# Shaping a helical minibinder against a response regulator domain

A tyrosine at the start of a helix marked the binding site on the target, a response regulatory domain-containing protein from an Anaerolineales bacterium. Around it lay a short loop and a second helix bearing both hydrophobic and charged side chains.

Target sequence: MKTPQALIVEDVSDLSIIFSKAVTAAGYEATCLADGQIAQTYLANHIPDLLVLDIHLPGLRGDMLLKQVQEDTRFSKTKIIIVTADTRRGDELREDADLVLQKPVSYLQLRDLSSRLTAVMDHLHTKPFHSECN

Starting binder: SEIEELIEIYIERYKDYGDEQYLYIAMNLFEVYIDEIKEALRNGGFSKEEIREMIRKADEALEEFKREIEELLRKRQ

Backbone model:
């Protein structure tokens, strides 16, 4: 079984590192991009299992990138976590993503949620050390 | 350790500048720190009972740190 892939799109470097550590601890191999247009180019050639997307990005807007991912059937199995500081924007995007998280986002929260999004699919593989839910 | 040092830097930045974001970063770094300790404990050759007790203590340290952060937030603004 190949290691699940996560793409993190976040322009604030300290947050990007924290998010990367969270999804890595959840069992993903993480790729971090700080620019929405670079992320768009990356997604043309890669299909991640998890997308962690900050809606407020320089360059191509995060909501534009989200729309492109949702309209492309290549990403039908991609799990999407949106991160936002804007409560109204979060409510508007709730049906467009698997999860919407308000900033500030907790490392443990993101780790646990990322693990749950993939663990339901991985239950059939029966790996005891994948379930760190205590 | 390097991450413990970084945690203290962000706490001092909060005390100096008052931006709550610094404390949230410190909290996240402490969560990372605790999680990395737990992983090291699982790889360290301890018995299941020793690991369980050490993990319990790590969780208690995290909860205590959260309380300290909440105290700092309450006292300042």
């Amino acid at each position: 079984m190949k290691t699940p892939q996560a793409l993190i799109v976040e322009d604030v470097s300290d947050l990007s590192i924290i998010f990367s550590k969270a999804v890595t601890a959840a069992g993903y191999e993480a790729t971090c991009l700080a620019d929405g247009q670079i992320a768009q180019t990356y997604l043309a050639n890669h299909i991640p299992d998890l997308l962690v997307l900050d809606i407020h990005l320089p360059g191509l807007r995060g909501d534009m990138l989200l729309k492109q991912v949702q309209e492309d059937t290549r990403f039908s199995k991609t799990k999407i976590i949106i991160v936002t500081a804007d409560t109204r924007r979060g409510d508007e995007l709730r049906e467009d993503a698997d999860l919407v998280l308000q900033k500030p986002v907790s490392y443990l929260q993101l780790r646990d949620l990322s693990s749950r999004l993939t663990a339901v699919m991985d239950h059939l593989h029966t790996k005891p050390f994948h379930s760190e839910c205590n | 350790s390097e991450i413990e040092e970084l945690i203290e830097i962000y706490i001092e930045r909060y005390k100096d500048y008052g931006d709550e974001q610094y404390l949230y970063i410190a909290m996240n770094l402490f969560e990372v720190y605790i999680d990395e300790i737990k992983e090291a404990l699982r790889n360290g050759g301890f018995s299941k009972e020793e690991i369980r007790e050490m993990i319990r203590k790590a969780d208690e340290a995290l909860e205590e740190f959260k309380r300290e952060i909440e105290e700092l937030l309450r006292k300042r603004q």

All structures and binding changes described here were computed for each variant, not measured.

The starting binder had three helices. Its second lay across target I18, K21 and the stretch from P104 to R111, including that tyrosine, Y107, while its first reached target D14. Mutations always refer to the binder, and each variant was built on and compared with the running best.

## 1. E36L and R42M

In helix 2, E36 formed a salt bridge with target K21, while R42 had no steady contact. Predicted binding was reduced, and the variant could not be placed reliably. Leucine cannot pair with lysine's charge, a plausible but unisolated cause.

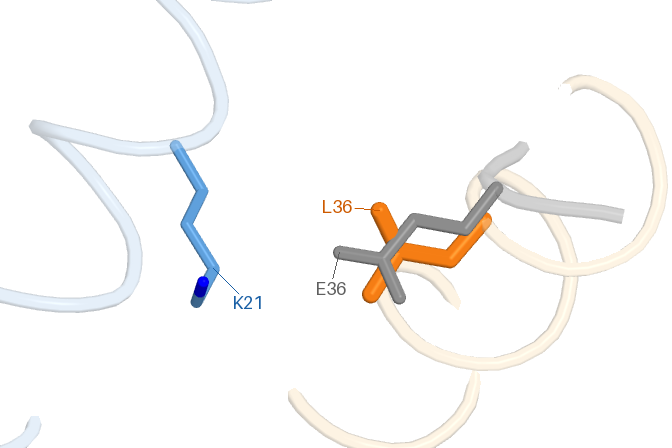
E36L near target K21, with the old side chain gray, the new one orange and target residues blue. Here and below, any dashes link polar atoms that lie close in one sampled model; the text counts only contacts that most of the models share.

## 2. N28S and E31M

Helix 2 residue N28 lay against target I18 and S106 and hydrogen-bonded to the V105 and Y107 backbone. E31 hydrogen-bonded to target S106 and the backbone of Y107 and L108, also packing against the latter pair. The mutations reduced predicted binding and left the pose uncertain, possibly because so much hydrogen bonding was disturbed at once.

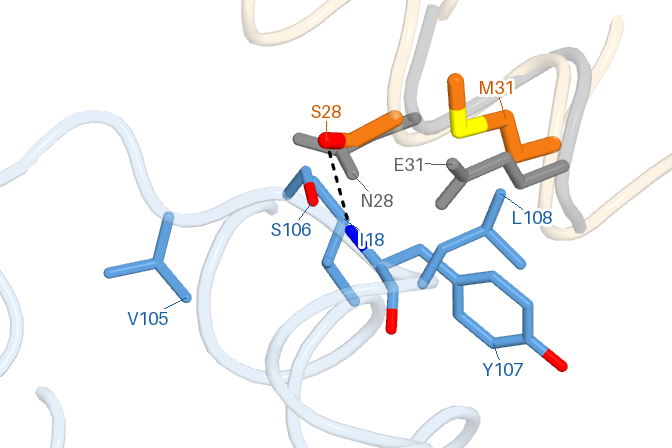
N28S and E31M with target I18 and V105 to L108.

## 3. Y24L and E31D

Y24, in helix 2, rested on target P104, and E31 held the Y107–L108 backbone. Predicted binding was essentially unchanged. L24 only grazed P104, and D31 kept the packing without the hydrogen bonds. Binder N28 left I18 while E36 gained packing on K21. The contacts did not explain this tolerance.

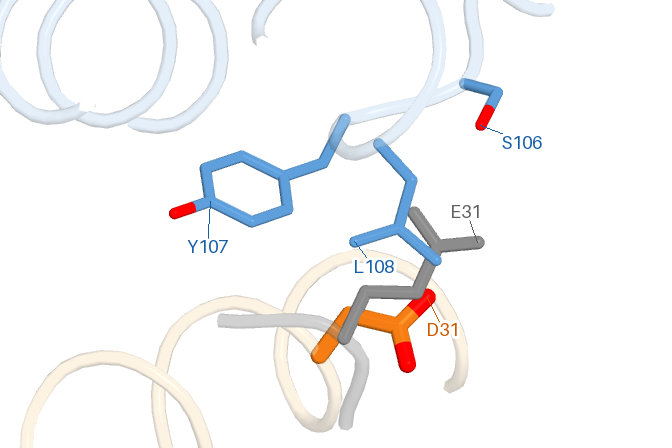
E31D beside target S106, Y107 and L108.

## 4. N28S

This variant changed only N28, which spanned target I18 and the V105–Y107 backbone. Predicted binding improved, making it the running best. Serine retained the I18 contact and the Y107 backbone bond, and its smaller size may have let the helix sit more comfortably. The result pointed toward E31M as the liability in variant 2.

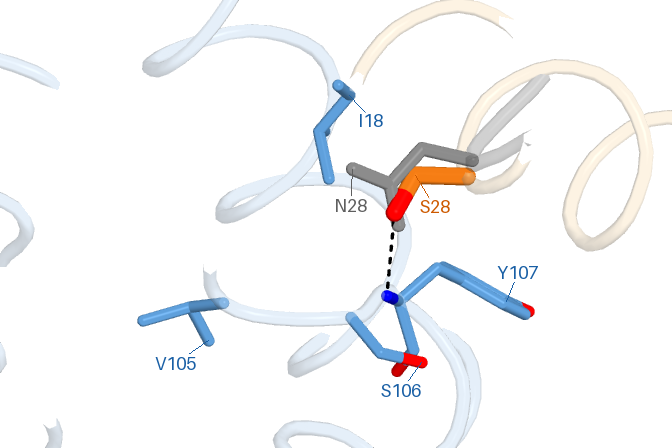
N28S with target I18, V105, S106 and Y107.

## 5. Y24H and L29F

Y24 contacted target P104, and L29, also in helix 2, contacted I18. Together the mutations improved predicted binding, and both were carried forward. Histidine stayed against P104, while phenylalanine reached D14 as well as I18, perhaps covering the target helix more fully.

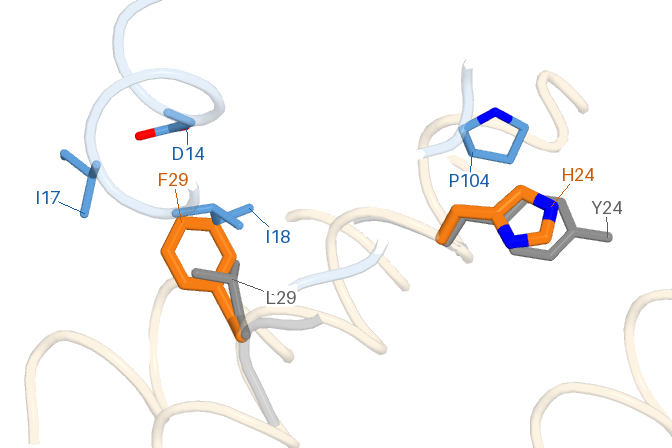
L29F and Y24H with target D14, I17, I18 and P104.

## 6. Y10L and D35E

Y10, in helix 1, packed against and hydrogen-bonded to target D14. D35, in helix 2, did likewise with Y107 and formed a salt bridge with R111. Predicted binding was sharply reduced. L10 scarcely reached D14, and E35 kept the salt bridge but lost the Y107 hydrogen bond. New packing, of E35 on L108 and binder I25 on D14, apparently did not compensate.

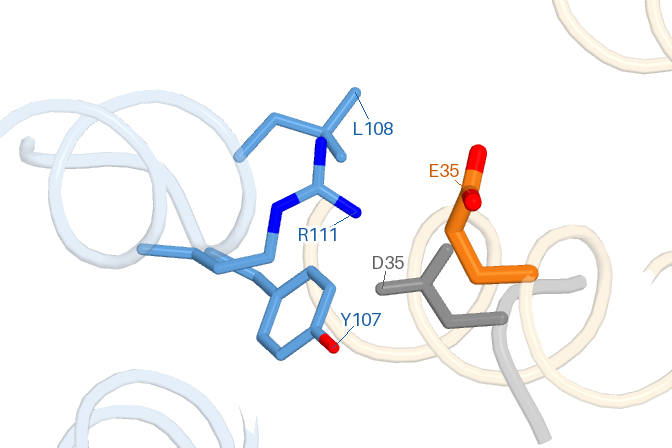
D35E with target Y107, L108 and R111.

## 7. I3T and E31D

I3, in helix 1, brushed target K21, and E31 still bonded to the Y107–L108 backbone. A large reduction in predicted binding followed. T3 made no steady contact, and D31 again packed without hydrogen bonding, probably being too short. Since variant 3 had tolerated E31D, either I3T or the altered background may have contributed.

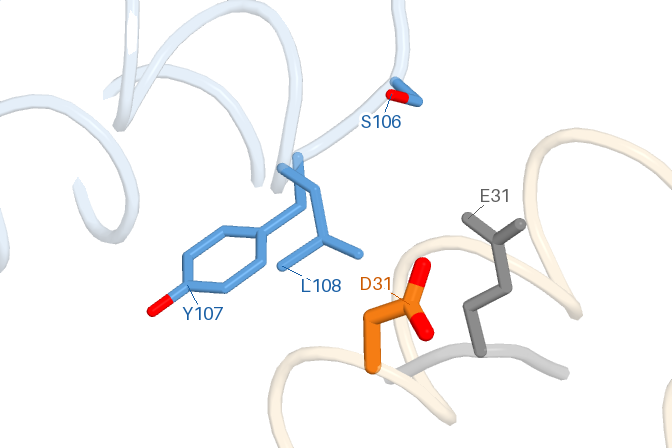
E31D near target S106, Y107 and L108.

## 8. V32Q

V32, in helix 2, sat against target K21 and Y107. Glutamine greatly reduced predicted binding, and no dependable pose emerged. A polar amide probably suited neither the tyrosine ring nor the lysine's hydrocarbon stem.

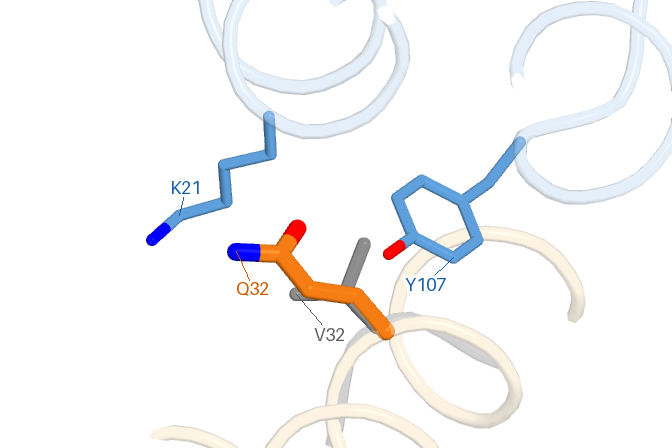
V32Q, overlaid on the earlier design's pose, with target K21 and Y107.

## 9. V32I and K66R

V32 lay between target K21 and Y107, whereas K66, in helix 3, had no steady partner. Predicted binding was improved, and this became the running best. I32 kept valine's contacts and added I18, while R66 only skimmed L108. Fuller hydrophobic packing was the likelier explanation, although neither mutation was tested alone.

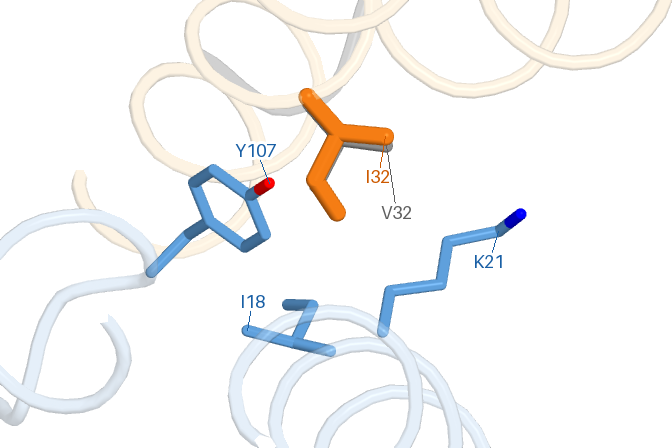
V32I among target I18, K21 and Y107.

## 10. E68W and R76A

Neither of these helix 3 residues contacted the target consistently. Predicted binding stayed about the same, and the running best stood. Both replacements also remained outside the interface.

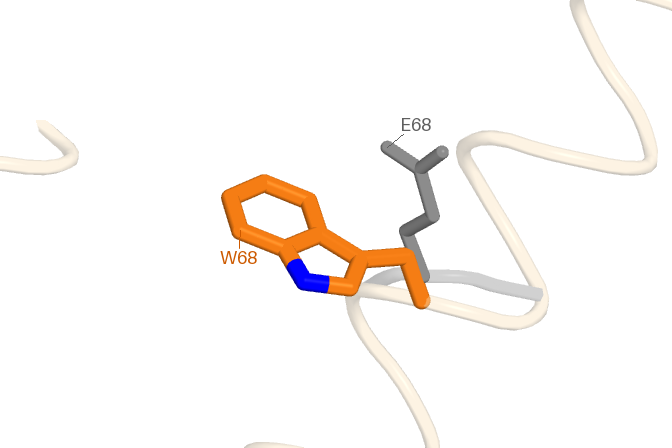
E68W, with no target residue near enough to draw.

## 11. L6K and I51V

L6, in helix 1, and I51, in helix 3, both lacked steady target contacts. The pair improved predicted binding and was retained. K6 lay against target D14 and formed a salt bridge with it, while V51 stayed clear. The new charge pair probably supplied the gain, though it was not isolated.

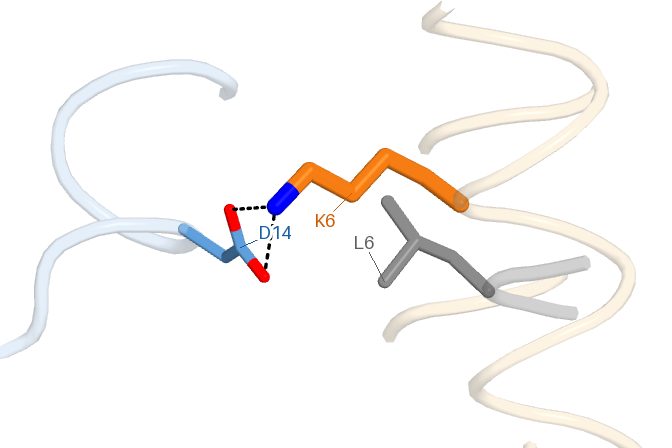
L6K beside target D14.

## 12. E31H and R66P

E31 bonded to the target's Y107–L108 backbone, and R66 lightly touched L108. Predicted binding was reduced markedly. H31 preserved only the packing, and P66 lost contact. Both the missing hydrogen bonds and proline's tendency to break helices could have mattered.

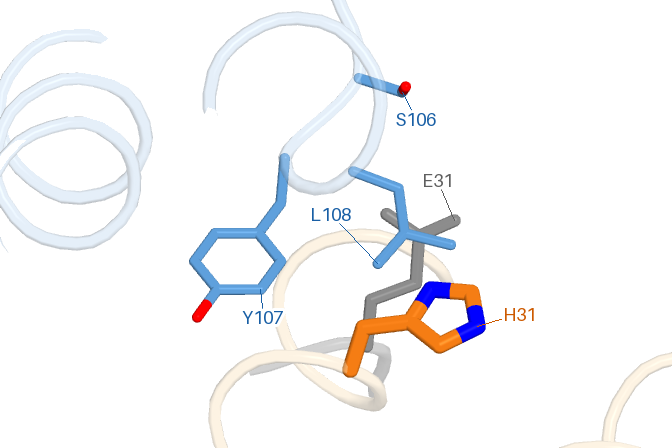
E31H with target S106, Y107 and L108.

## 13. Y10R and E31K

Y10 hydrogen-bonded to target D14, and E31 to the Y107–L108 backbone. The mutations left predicted binding far weaker and the placement unresolved. The first turn of a helix exposes backbone NH groups and generally favors negative charge, so lysine was probably a poor match, although Y10R may have shared responsibility.

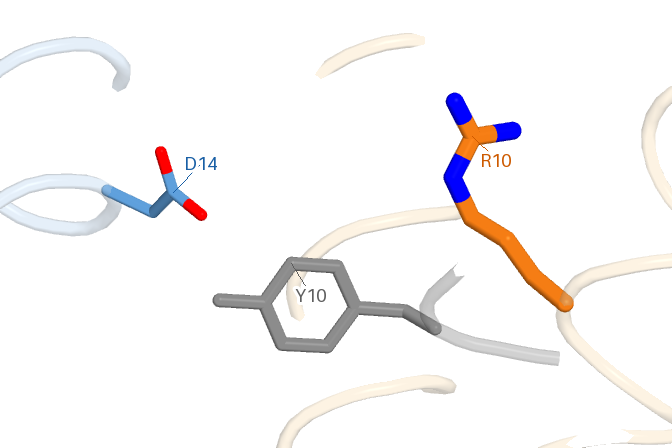
Y10R, overlaid on the earlier design's pose, with target D14.

## 14. F29K and E31F

F29 covered target D14 and I18, while E31 capped the helix beginning at Y107. Predicted binding was again heavily reduced, with no reliable pose. Lysine put a charge where a ring had met I18, and phenylalanine could not accept the backbone hydrogen bonds, so either may have been responsible.

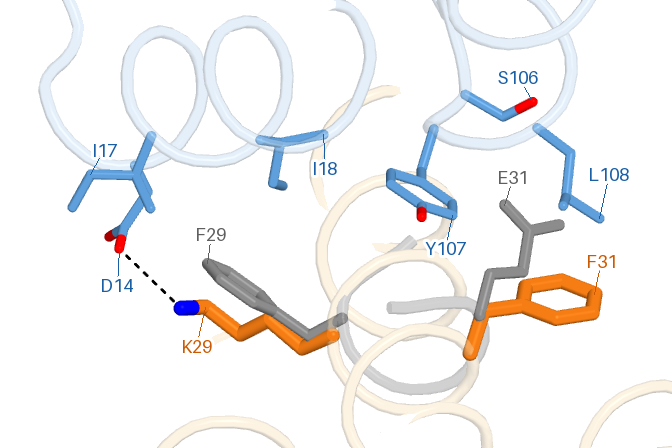
E31F and F29K with target D14, I17, I18 and S106 to L108.

## 15. F29L

F29, lying on target D14 and I18, was returned to the original leucine. This reduced predicted binding. L29 contacted only I18, suggesting that the ring's broader reach mattered and had contributed to variant 5.

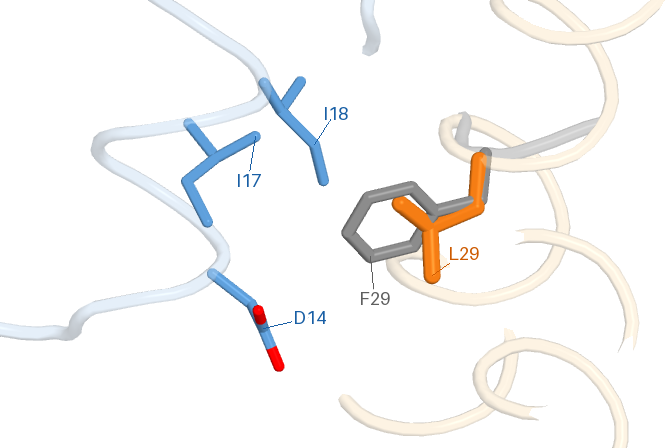
F29L with target D14, I17 and I18.

## 16. I25V and E31D

I25, in helix 2, packed against target L15, and E31 bonded to the Y107–L108 backbone. Predicted binding was reduced. V25 made only glancing contact with L15 and I18, and D31 once more lacked the hydrogen bonds. Both shorter side chains seemed to lose reach, but their effects could not be separated.

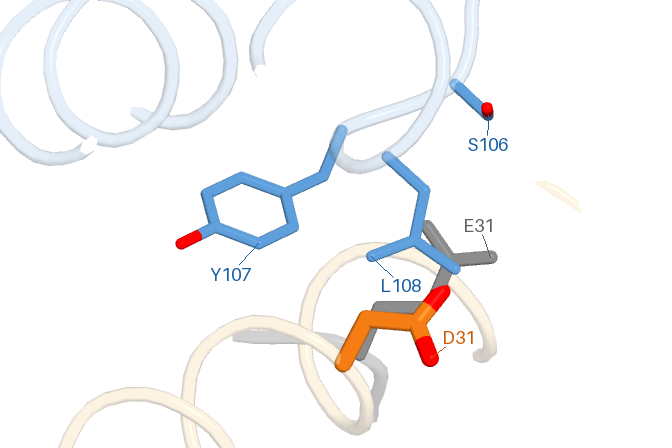
E31D against target S106, Y107 and L108.

## 17. E31K and L62Y

E31 engaged the target's Y107–L108 backbone, while L62, in helix 3, lay just within reach of L108. Predicted binding was reduced steeply, and the binder found no convincing position. The resemblance to variant 13 implicated the shared E31K, though a bulky tyrosine might also have interfered.

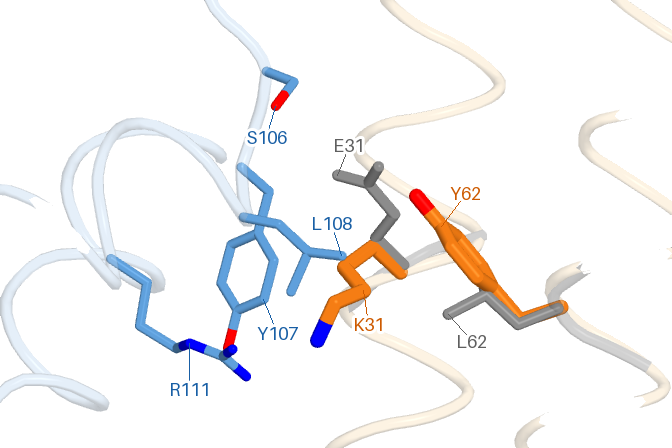
E31K and L62Y, overlaid on the earlier design's pose, with target S106 to L108 and R111.

## 18. Y14F

Binder Y14, in helix 1, had no steady target contact. Removing its hydroxyl left predicted binding effectively unchanged, and the mutation was not kept. F14 likewise stayed off the interface.

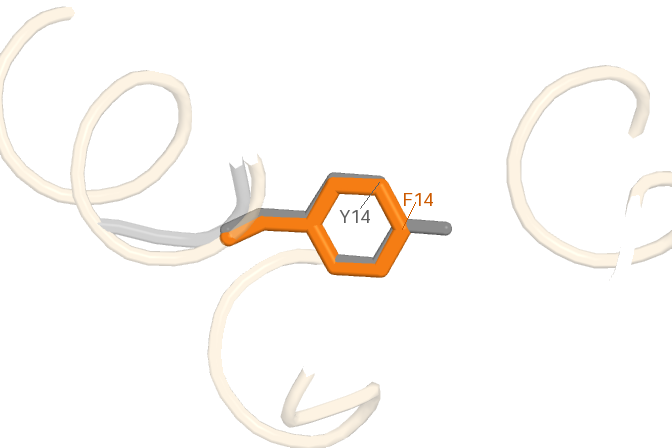
Y14F, with the old binder overlaid on the new pose and no target residue near enough to draw.

## What the predictions favored

Variant 11 was the overall best, carrying L6K, Y24H, N28S, L29F, V32I, I51V and K66R. Its predicted binding was greatly improved over the start, and its interface was modelled with confidence.

Final binder: SEIEEKIEIYIERYKDYGDEQYLHIAMSFFEIYIDEIKEALRNGGFSKEEVREMIRKADEALEEFRREIEELLRKRQ

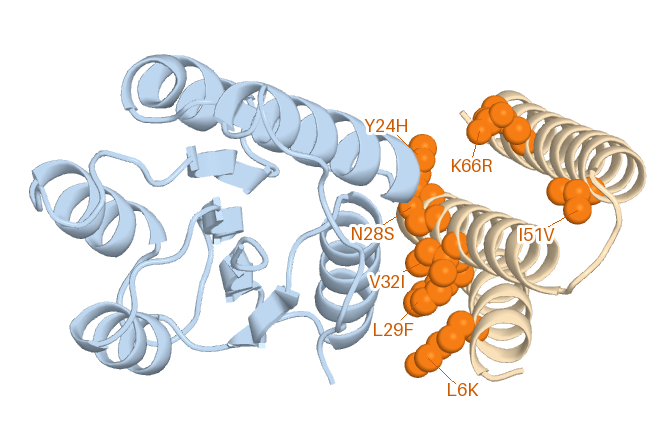
The final complex, with the target pale blue, the binder pale orange and mutated side chains as orange spheres.

Binder helix 2 carried most of the interface. The predictions favored a small serine at 28 and glutamate at 31 to meet the target's exposed backbone at Y107 and L108. They favored hydrophobic side chains with enough reach nearby: isoleucine at 25 for L15, phenylalanine at 29 for D14 and I18, and isoleucine at 32 among I18, K21 and Y107. Histidine at 24 sufficed against P104.

Complementary polar groups bordered this patch, with binder K6 and Y10 meeting target D14, D35 meeting Y107 and R111, and E36 meeting K21, although none was tested alone. The predictions argued against glutamine at 32, shrinking the ring at 29, and replacing E31, which was always changed alongside another residue and was tolerated only once, as aspartate.